# Reading a minibinder interface, edit by edit

The target is a DUF2267 domain-containing protein from Actinomycetes. Its binding site is a mostly helical surface with a few loop residues, and the binder is a 67-residue miniprotein.

Target sequence: MKYNEFIEAVAGRVGGSQDEAAVLAVAVLATLAERLTADEAHDLSSELPKALQGPLRGRRSRPAEAFGVDEFVRRVAERAGVGPDRARVGTRAVFATLHEAVSGGEFRDVVAQLPPEFADLIETVPRHTRAPG

Starting binder: SDDEEEVQAAVVVVATIYIEYLDELPSDDEMREYVVDDMGIEDPARVERIVRRARAELDRHRARRAQ

A model of the two together, with the target as the first chain:
Amino acid sequence: MKYNEFIEAVAGRVGGSQDEAAVLAVAVLATLAERLTADEAHDLSSELPKALQGPLRGRRSRPAEAFGVDEFVRRVAERAGVGPDRARVGTRAVFATLHEAVSGGEFRDVVAQLPPEFADLIETVPRHTRAPG
Amino acid sequence: SDDEEEVQAAVVVVATIYIEYLDELPSDDEMREYVVDDMGIEDPARVERIVRRARAELDRHRARRAQ
């Protein structure tokens, strides 16, 4: 999946602008980088458009943090500058876009590192058709 | 059809990546390469708009840190 396709897919799922989708995409990827092991974050990044790999590869090396879904959404909200409901919508949209963008094996590896309470965020979110004109 | 939305989204990504994740102050040529090679944006007028606005955002961020 190309960079523009990724951003458009997130925008279609959140029902928002591409610049909001970009903010949410980067915020979710950065939060994933904290929640996943460094090896898994790196593996995930290798299947993303190059322009979106930075948050997952970051210049900080850290052990994976063990936080749940509420803290995940709170960090996304803080990074994106949005309320928690919008952060949750954005997080669902980005996970659905990741599921489409990466191999089934890679997506399963990501999901395997997340506690079961993430199940609601991982559900497929349909895109809204936003044809011009 | 929303060229401005695509441009603004790209500006957000470029500026955020350089501010938060690369800890480098890029040249305009380095940003141009990022936009063309990593984002796949090929229209030169669009590339230049993105680079210019990302530079403005980086300069604004630097000014805030100096305060």
């Amino acid at each position: 999946m190309k960079y523009n396709e990724f951003i458009e897919a997130v925008a279609g799922r959140v029902g928002g602008s591409q610049d909001e989708a970009a903010v949410l995409a980067v915020a979710v990827l950065a939060t994933l980088a904290e929640r996943l092991t460094a090896d898994e974050a790196h593996d995930l990044s290798s299947e993303l458009p190059k322009a979106l790999q930075g948050p997952l590869r970051g210049r900080r090396s850290r052990p994976a943090e063990a936080f749940g879904v509420d803290e995940f959404v709170r960090r996304v909200a803080e990074r994106a500058g949005v309320g928690p409901d919008r952060a949750r919508v954005g997080t669902r949209a980005v996970f659905a876009t990741l599921h489409e963008a990466v191999s089934g094996g890679e997506f399963r590896d990501v999901v395997a590192q997340l506690p079961p309470e993430f199940a609601d965020l991982i559900e497929t979110v349909p895109r809204h058709t936003r044809a011009p004109g | 059809s929303d060229d401005e939305e695509e441009v603004q989204a790209a500006v957000v990504v470029v500026a955020t990546i350089y501010i938060e994740y690369l800890d480098e102050l890029p040249s305009d040529d380095e940003m141009r390469e990022y936009v063309v090679d990593d984002m796949g944006i090929e229209d030169p007028a669009r590339v230049e708009r993105i680079v210019r606005r990302a530079r403005a955002e980086l300069d604004r961020h630097r000014a805030r840190r100096a305060q």

All structures and binding changes here are computed predictions, not experimental observations.

At the start, the binder's first helix runs from target S17, Q18 and D19, across nonpolar A22, V23 and V26, to A30, G54 and P55. Its second helix meets target Y3, K50 and A51. Each candidate is made from, and compared with, the baseline: the best design so far.

## 1. Position 17

Q: What is the verdict on I to T at position 17?

A: Favourable; predicted binding goes up. Binder I17, in the first helix, rests against target P55. The smaller threonine only grazes target A51, G54 and P55, while binder V13 gains contact with target L52. Less bulk may let the helix settle better. This becomes the baseline.

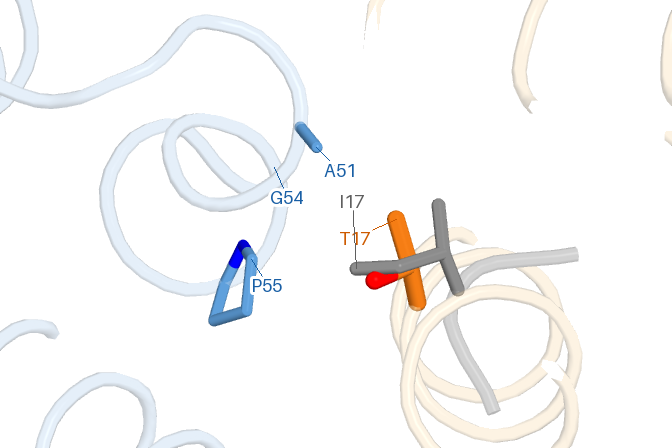
I to T at position 17 near target A51, G54 and P55, with the old side chain gray, the new orange and target residues blue. Dashes in these pictures mark polar contacts in a single prediction; some don't hold up in repeat predictions, and the text doesn't count them.

## 2. Position 5

Q: How does binding shift, if at all, with E to Y at position 5?

A: It shifts sharply downward in the prediction. Binder E5 lies against target S17 and hydrogen-bonds to the Q18 backbone. With tyrosine, the binder cannot be placed reliably, perhaps because a bulky ring suits this polar edge poorly.

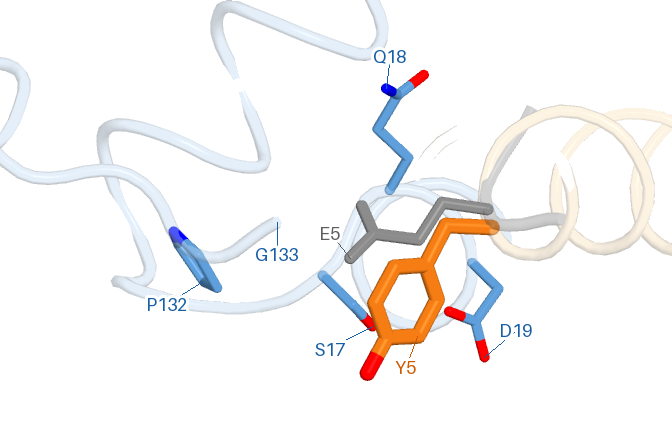
E to Y at position 5, overlaid on the earlier pose, near target S17, Q18 and D19.

## 3. Positions 20, 34 and 39

Q: How does a candidate fare with E to Y at position 20, Y to Q at 34 and M to L at 39?

A: It is predicted to fare far worse. In the baseline, binder E20 brushes target R79, Y34 contacts target A51 and hydrogen-bonds to its backbone, and M39 meets target Y3 and A51. The candidate has no dependable pose, and no single edit can be blamed.

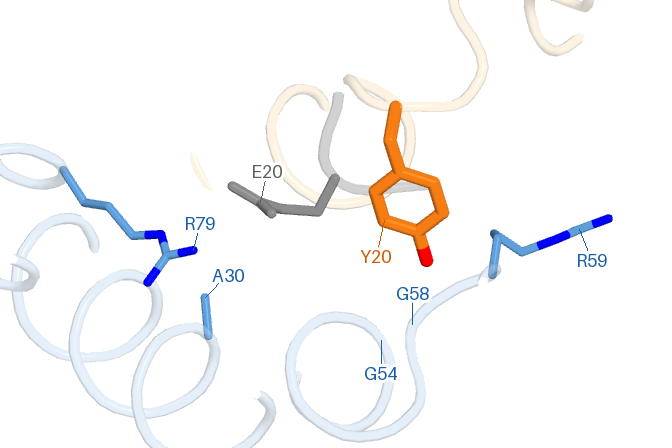
E to Y at position 20, overlaid on the earlier pose, near target A30, R59 and R79.

## 4. Positions 5, 34 and 38

Q: What happens with E to N at position 5, Y to V at 34 and D to Y at 38?

A: Computed binding falls steeply. These edits change the binder's contact with target S17 and Q18, along with two second-helix residues that together cover target K50 and A51. Disturbing both areas may be too much, but the resulting pose is too uncertain to tell.

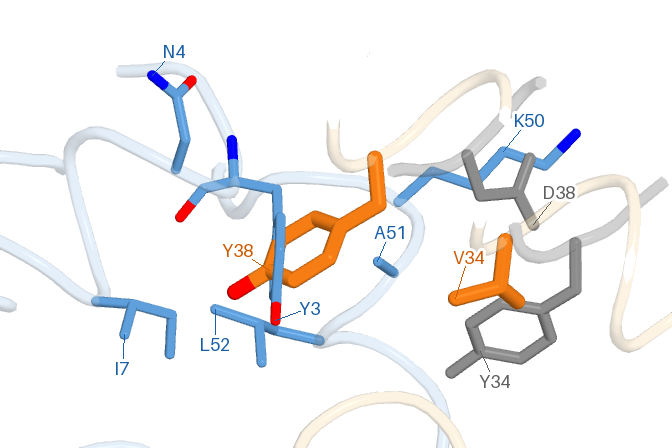
Y to V at position 34 and D to Y at 38, overlaid on the earlier pose, near target Y3, K50 and A51.

## 5. Position 20

Q: Should E to I at position 20 bind better or worse than the baseline?

A: Far worse, by prediction. Binder E20 only brushes target R79, and isoleucine finds no lasting contact, although binder Y21 gains a hydrogen bond to the target's P55 backbone. Losing a negative charge near arginine may matter, but the contacts do not explain so large a drop.

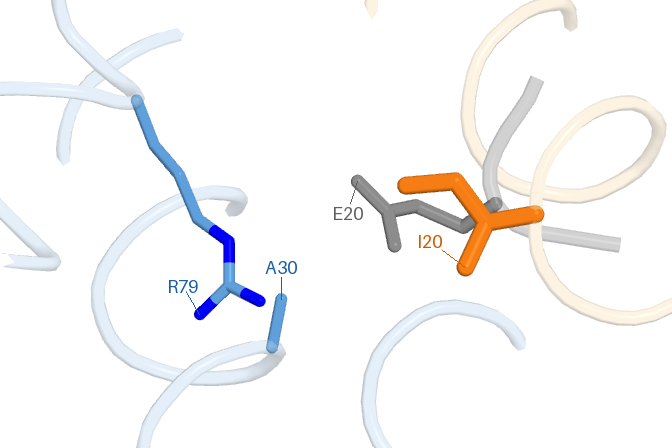
E to I at position 20, with target A30 and R79.

## 6. Positions 1, 13 and 34

Q: What do S to A at position 1, V to G at 13 and Y to I at 34 do to affinity?

A: They greatly lower predicted affinity. Binder S1 has no regular partner, but V13 sits against target Y3 and L52, and Y34 against target A51. The candidate has no trustworthy pose. Glycine removes a nonpolar side chain and can loosen a helix, though its effect is not isolated here.

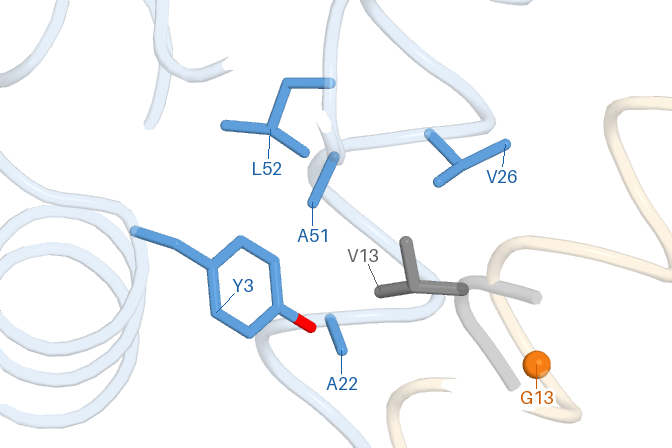
V to G at position 13, with target Y3, A51 and L52.

## 7. Positions 21 and 40

Q: What is the verdict on Y to F at position 21 with G to D at 40?

A: Favourable; modelled binding rises. Binder Y21 contacts target G54 and G58 in the baseline, whereas phenylalanine lies across V26, A30, G54 and P55. Dropping the hydroxyl plausibly suits this nonpolar patch. Binder D40, in a loop, just reaches target K2 and may also contribute. Both edits carry forward.

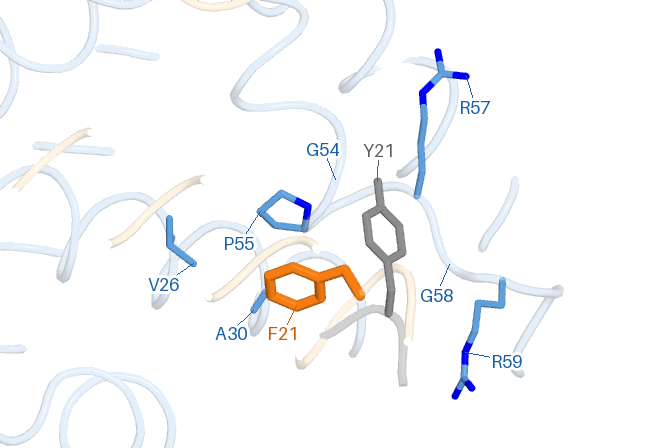
Y to F at position 21, with target V26, A30, G54 and P55.

## 8. Positions 8 and 9

Q: How does binding shift, if at all, with Q to R at position 8 and A to G at 9?

A: Predicted binding hardly shifts. Binder R8 keeps glutamine's contact with target D19 and adds a salt bridge, while G9 only skims target Q18 and D19, where alanine sat closely. Binder E6 gains a hydrogen bond to target N4, and V12 loses target A22. Gains and losses may cancel, and the baseline stays.

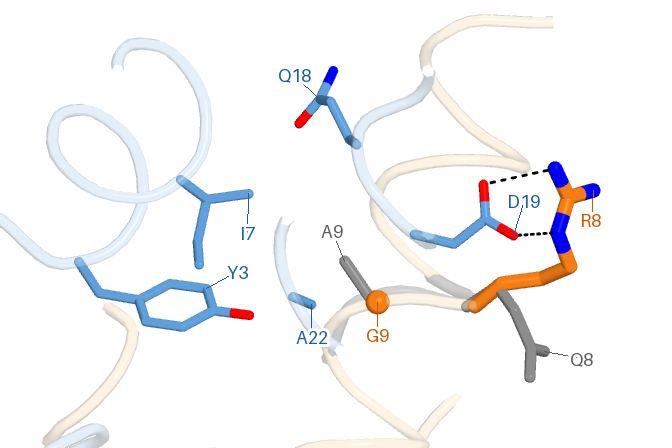
Q to R at position 8 and A to G at 9, with target Q18, D19 and A22.

## 9. Positions 6 and 8

Q: How does a candidate fare with E to N at position 6 and Q to M at 8?

A: It is expected to fare much worse. In the baseline, binder E6 grazes target Q18 and Q8 rests on target D19. Methionine may be a poor neighbour for that acid, but without a reliable pose the cause remains open.

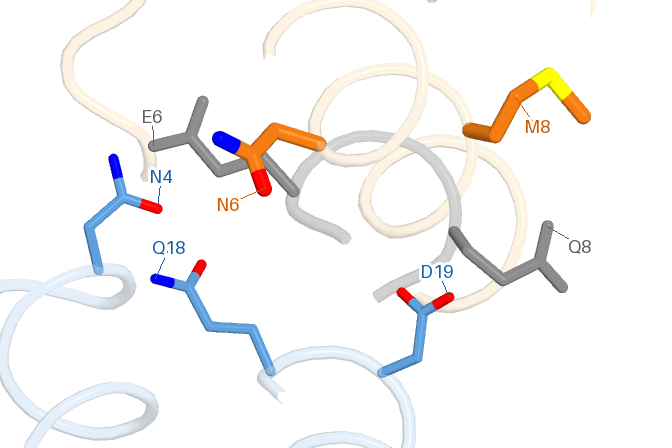
E to N at position 6 and Q to M at 8, with target N4, Q18 and D19.

## 10. Position 34

Q: What happens with Y to H at position 34?

A: Predicted binding drops sharply. Binder Y34 leans on target A51 and hydrogen-bonds to its backbone; histidine keeps neither interaction. Its smaller, more polar ring probably covers this spot less well.

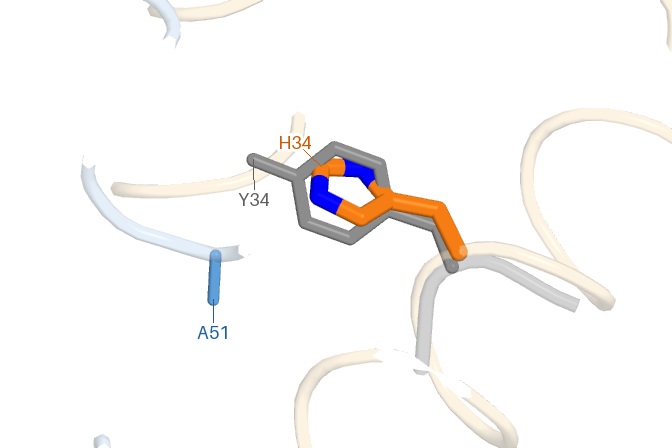
Y to H at position 34, with target A51.

## 11. Position 21

Q: Should F to N at position 21 bind better or worse than the baseline?

A: Worse, as modelled. Asparagine hydrogen-bonds to the backbone of target G54 and G58, but gives up the ring's packing across V26, A30, G54 and P55. Binder A9 also loses target D19. The polar bonds apparently cannot replace the nonpolar coverage.

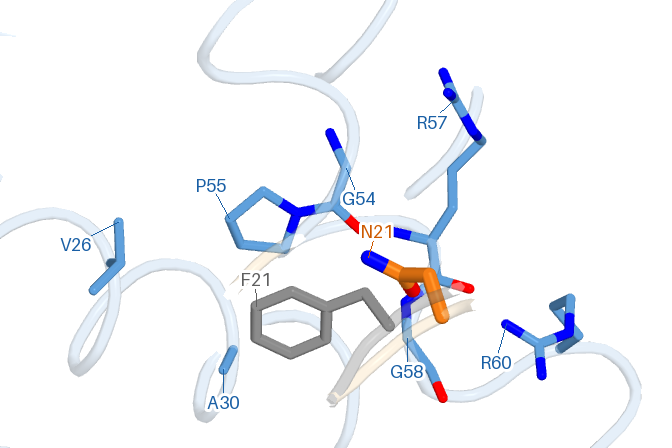
F to N at position 21, with target V26, A30, G54, P55 and G58.

## 12. Positions 8, 9 and 13

Q: What do Q to R at position 8, A to N at 9 and V to F at 13 do to affinity?

A: They lower computed affinity considerably. Binder Q8 meets target D19, while compact A9 and V13 face target Q18 and D19, and Y3 and L52, respectively. Enlarging both small residues could crowd the helix off the surface, although no convincing pose emerges to confirm it.

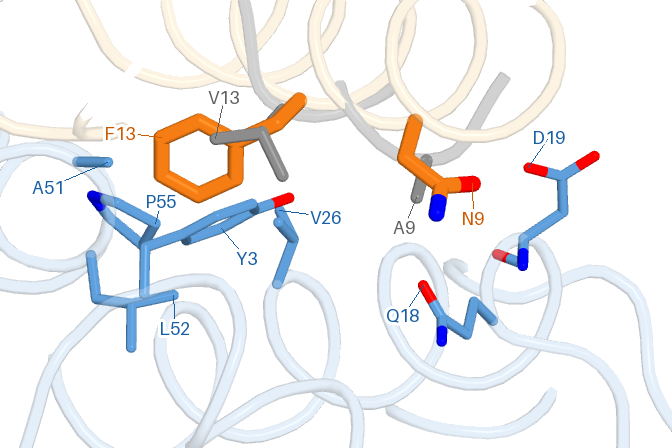
A to N at position 9 and V to F at 13, with target Y3, Q18, D19 and L52.

## 13. Positions 5 and 21

Q: What is the verdict on E to S at position 5 with F to K at 21?

A: Strongly unfavourable; predicted binding goes down. Serine keeps the hydrogen bond to the target's Q18 backbone but loses the packing against S17 and Q18. Charged lysine makes no lasting contact with phenylalanine's nonpolar patch, and binder A9 loses target D19. Both ends of the helix seem to suffer.

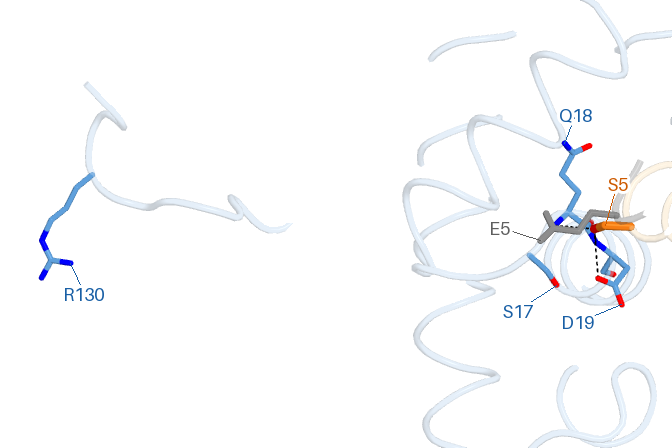
E to S at position 5, with target S17, Q18 and D19.

## 14. Positions 2 and 6

Q: How does binding shift, if at all, with D to R at position 2 and E to A at 6?

A: It shifts upward in the prediction. Both positions only graze target Q18, before and after, so contacts do not explain the gain. Less negative charge may help near acidic target E8 and D19, and alanine generally favours helices. Both edits join the baseline.

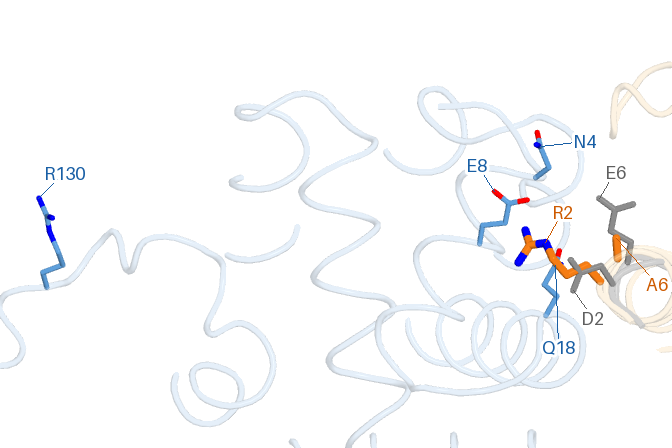
D to R at position 2 and E to A at 6, with target N4, E8 and Q18.

## 15. Positions 8, 16 and 34

Q: How does a candidate fare with Q to R at position 8, T to S at 16 and Y to F at 34?

A: It is predicted to fare better. Binder R8 adds a salt bridge to target D19, while S16 touches target V26 more lightly than threonine. F34 stays against target A51 without tyrosine's hydrogen bond, suggesting that the ring matters more than the hydroxyl. Binder V13 also gains A51. Credit cannot be divided, and all three edits carry forward.

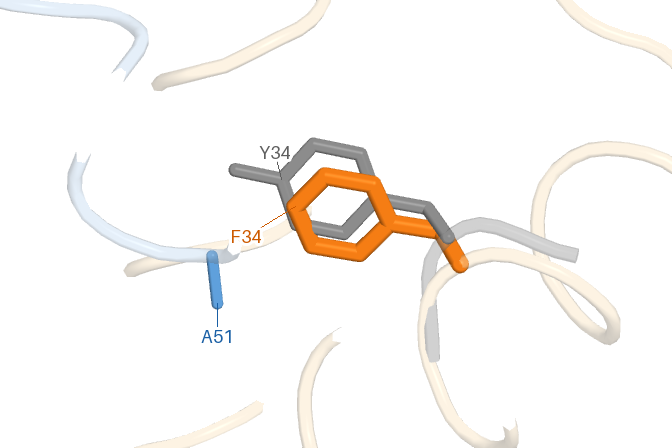
Y to F at position 34, with target A51.

## 16. Positions 9, 16 and 39

Q: What happens with A to R at position 9, S to M at 16 and M to F at 39?

A: Expected binding falls a long way. The binder moves: R9 forms a salt bridge with target D19 but loses alanine's Q18 contact, M16 slips off target V26, and F39 keeps target Y3 while trading A51 for N4. Binder V14 and T17 gain contacts, but E5 loses target S17 and Q18. The added bulk probably forces a poorer fit.

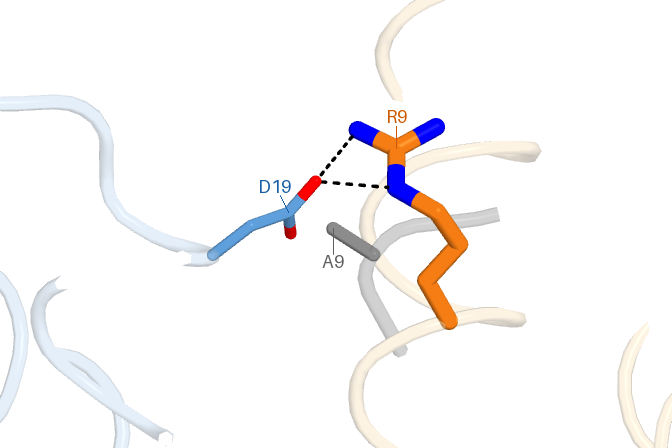
A to R at position 9 near target D19, with the old binder overlaid on the new pose.

## 17. Position 21

Q: Should F to L at position 21 bind better or worse than the baseline?

A: Worse, by prediction. Leucine is nonpolar, yet holds none of phenylalanine's contacts with target V26, A30, G54 and P55. The patch seems to need the reach and flat face of the larger ring.

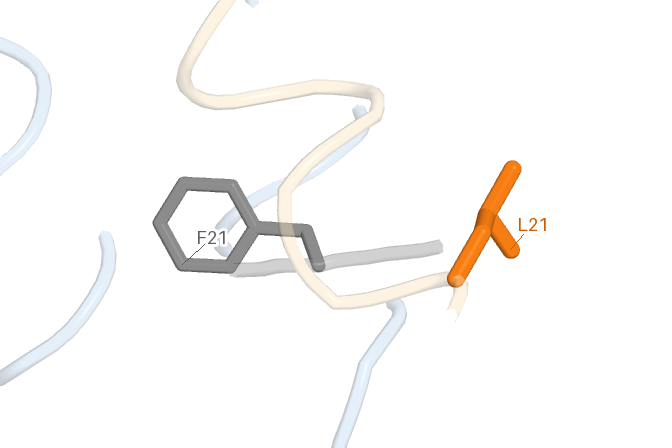
F to L at position 21, with the old binder overlaid on the new pose and no target residue close enough to draw.

## 18. Position 17

Q: What does T to L at position 17 do to affinity?

A: It sharply lowers modelled affinity. Binder T17 only brushes target A51, and with leucine the binder's placement becomes uncertain. Since isoleucine also does worse than threonine, space here is probably limited.

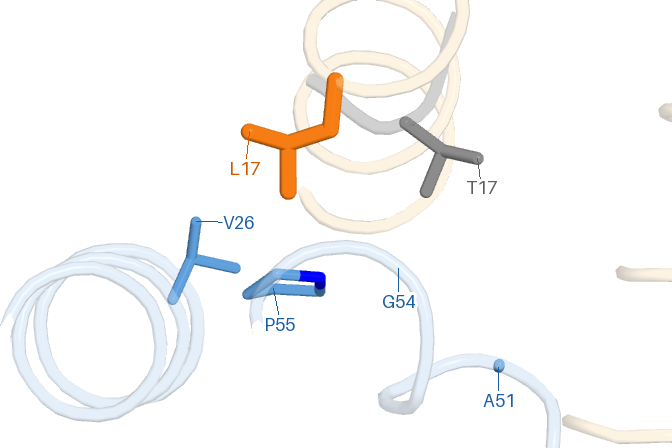
T to L at position 17, overlaid on the earlier pose, near target V26, A51, G54 and P55.

## 19. Positions 16, 21 and 39

Q: What is the verdict on S to T at position 16, F to H at 21 and M to L at 39?

A: Strongly unfavourable; computed binding drops. Binder T16 regains packing against target V26, and L39 keeps target Y3 and A51. However, H21 loses phenylalanine's whole patch, and binder V13 loses target L52. Histidine is a plausible cause, though it is not tested alone.

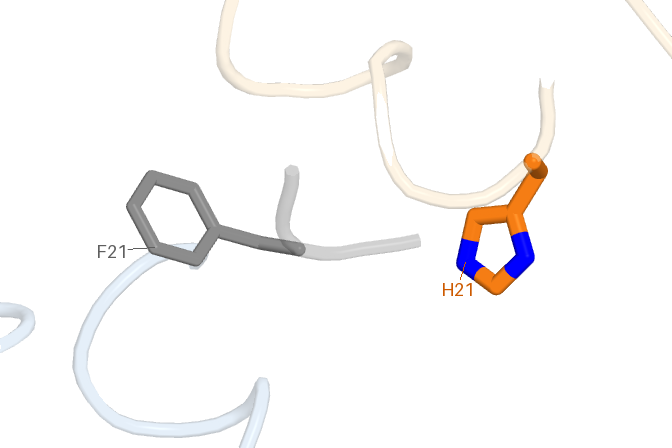
F to H at position 21, with the old binder overlaid on the new pose and no target residue close enough to draw.

## What this target wants

Candidate 15 is the best overall, with a confidently modelled interface and far better predicted binding than the start. Its accumulated edits give it R2, A6, R8, S16, T17, F21, F34 and D40.

Final binder: SRDEEAVRAAVVVVASTYIEFLDELPSDDEMREFVVDDMDIEDPARVERIVRRARAELDRHRARRAQ

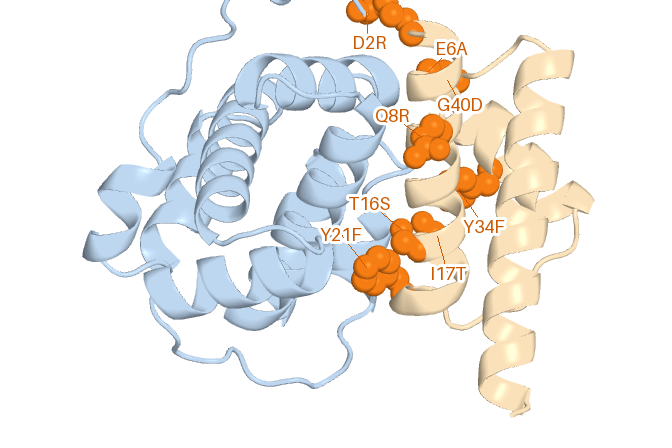
The final complex, with the target pale blue, the binder pale orange and side chains that differ from the start as orange spheres.

At the site's polar end, the predictions favour binder E5 against target S17 and Q18, R8 paired with target D19, and a small residue such as alanine at position 9. In the middle, they favour compact nonpolar side chains: binder V12 on target A22 and V23, and V13 on target Y3, A51 and L52. Beyond these, they prefer a modest threonine at position 17 and phenylalanine at 21, spanning target V26, A30, G54 and P55.

On the second helix, the favoured designs surround target A51 with phenylalanine or tyrosine at position 34, plus D38 and M39. They also keep binder E20 and shed the acids at positions 2 and 6, for reasons the contacts leave unclear.

The predictions argue against tyrosine at position 5, leucine or isoleucine at 17, histidine at 34, and polar or aliphatic replacements for F21. Extra bulk at positions 9 and 13 also looks risky, though that evidence comes only from combined edits.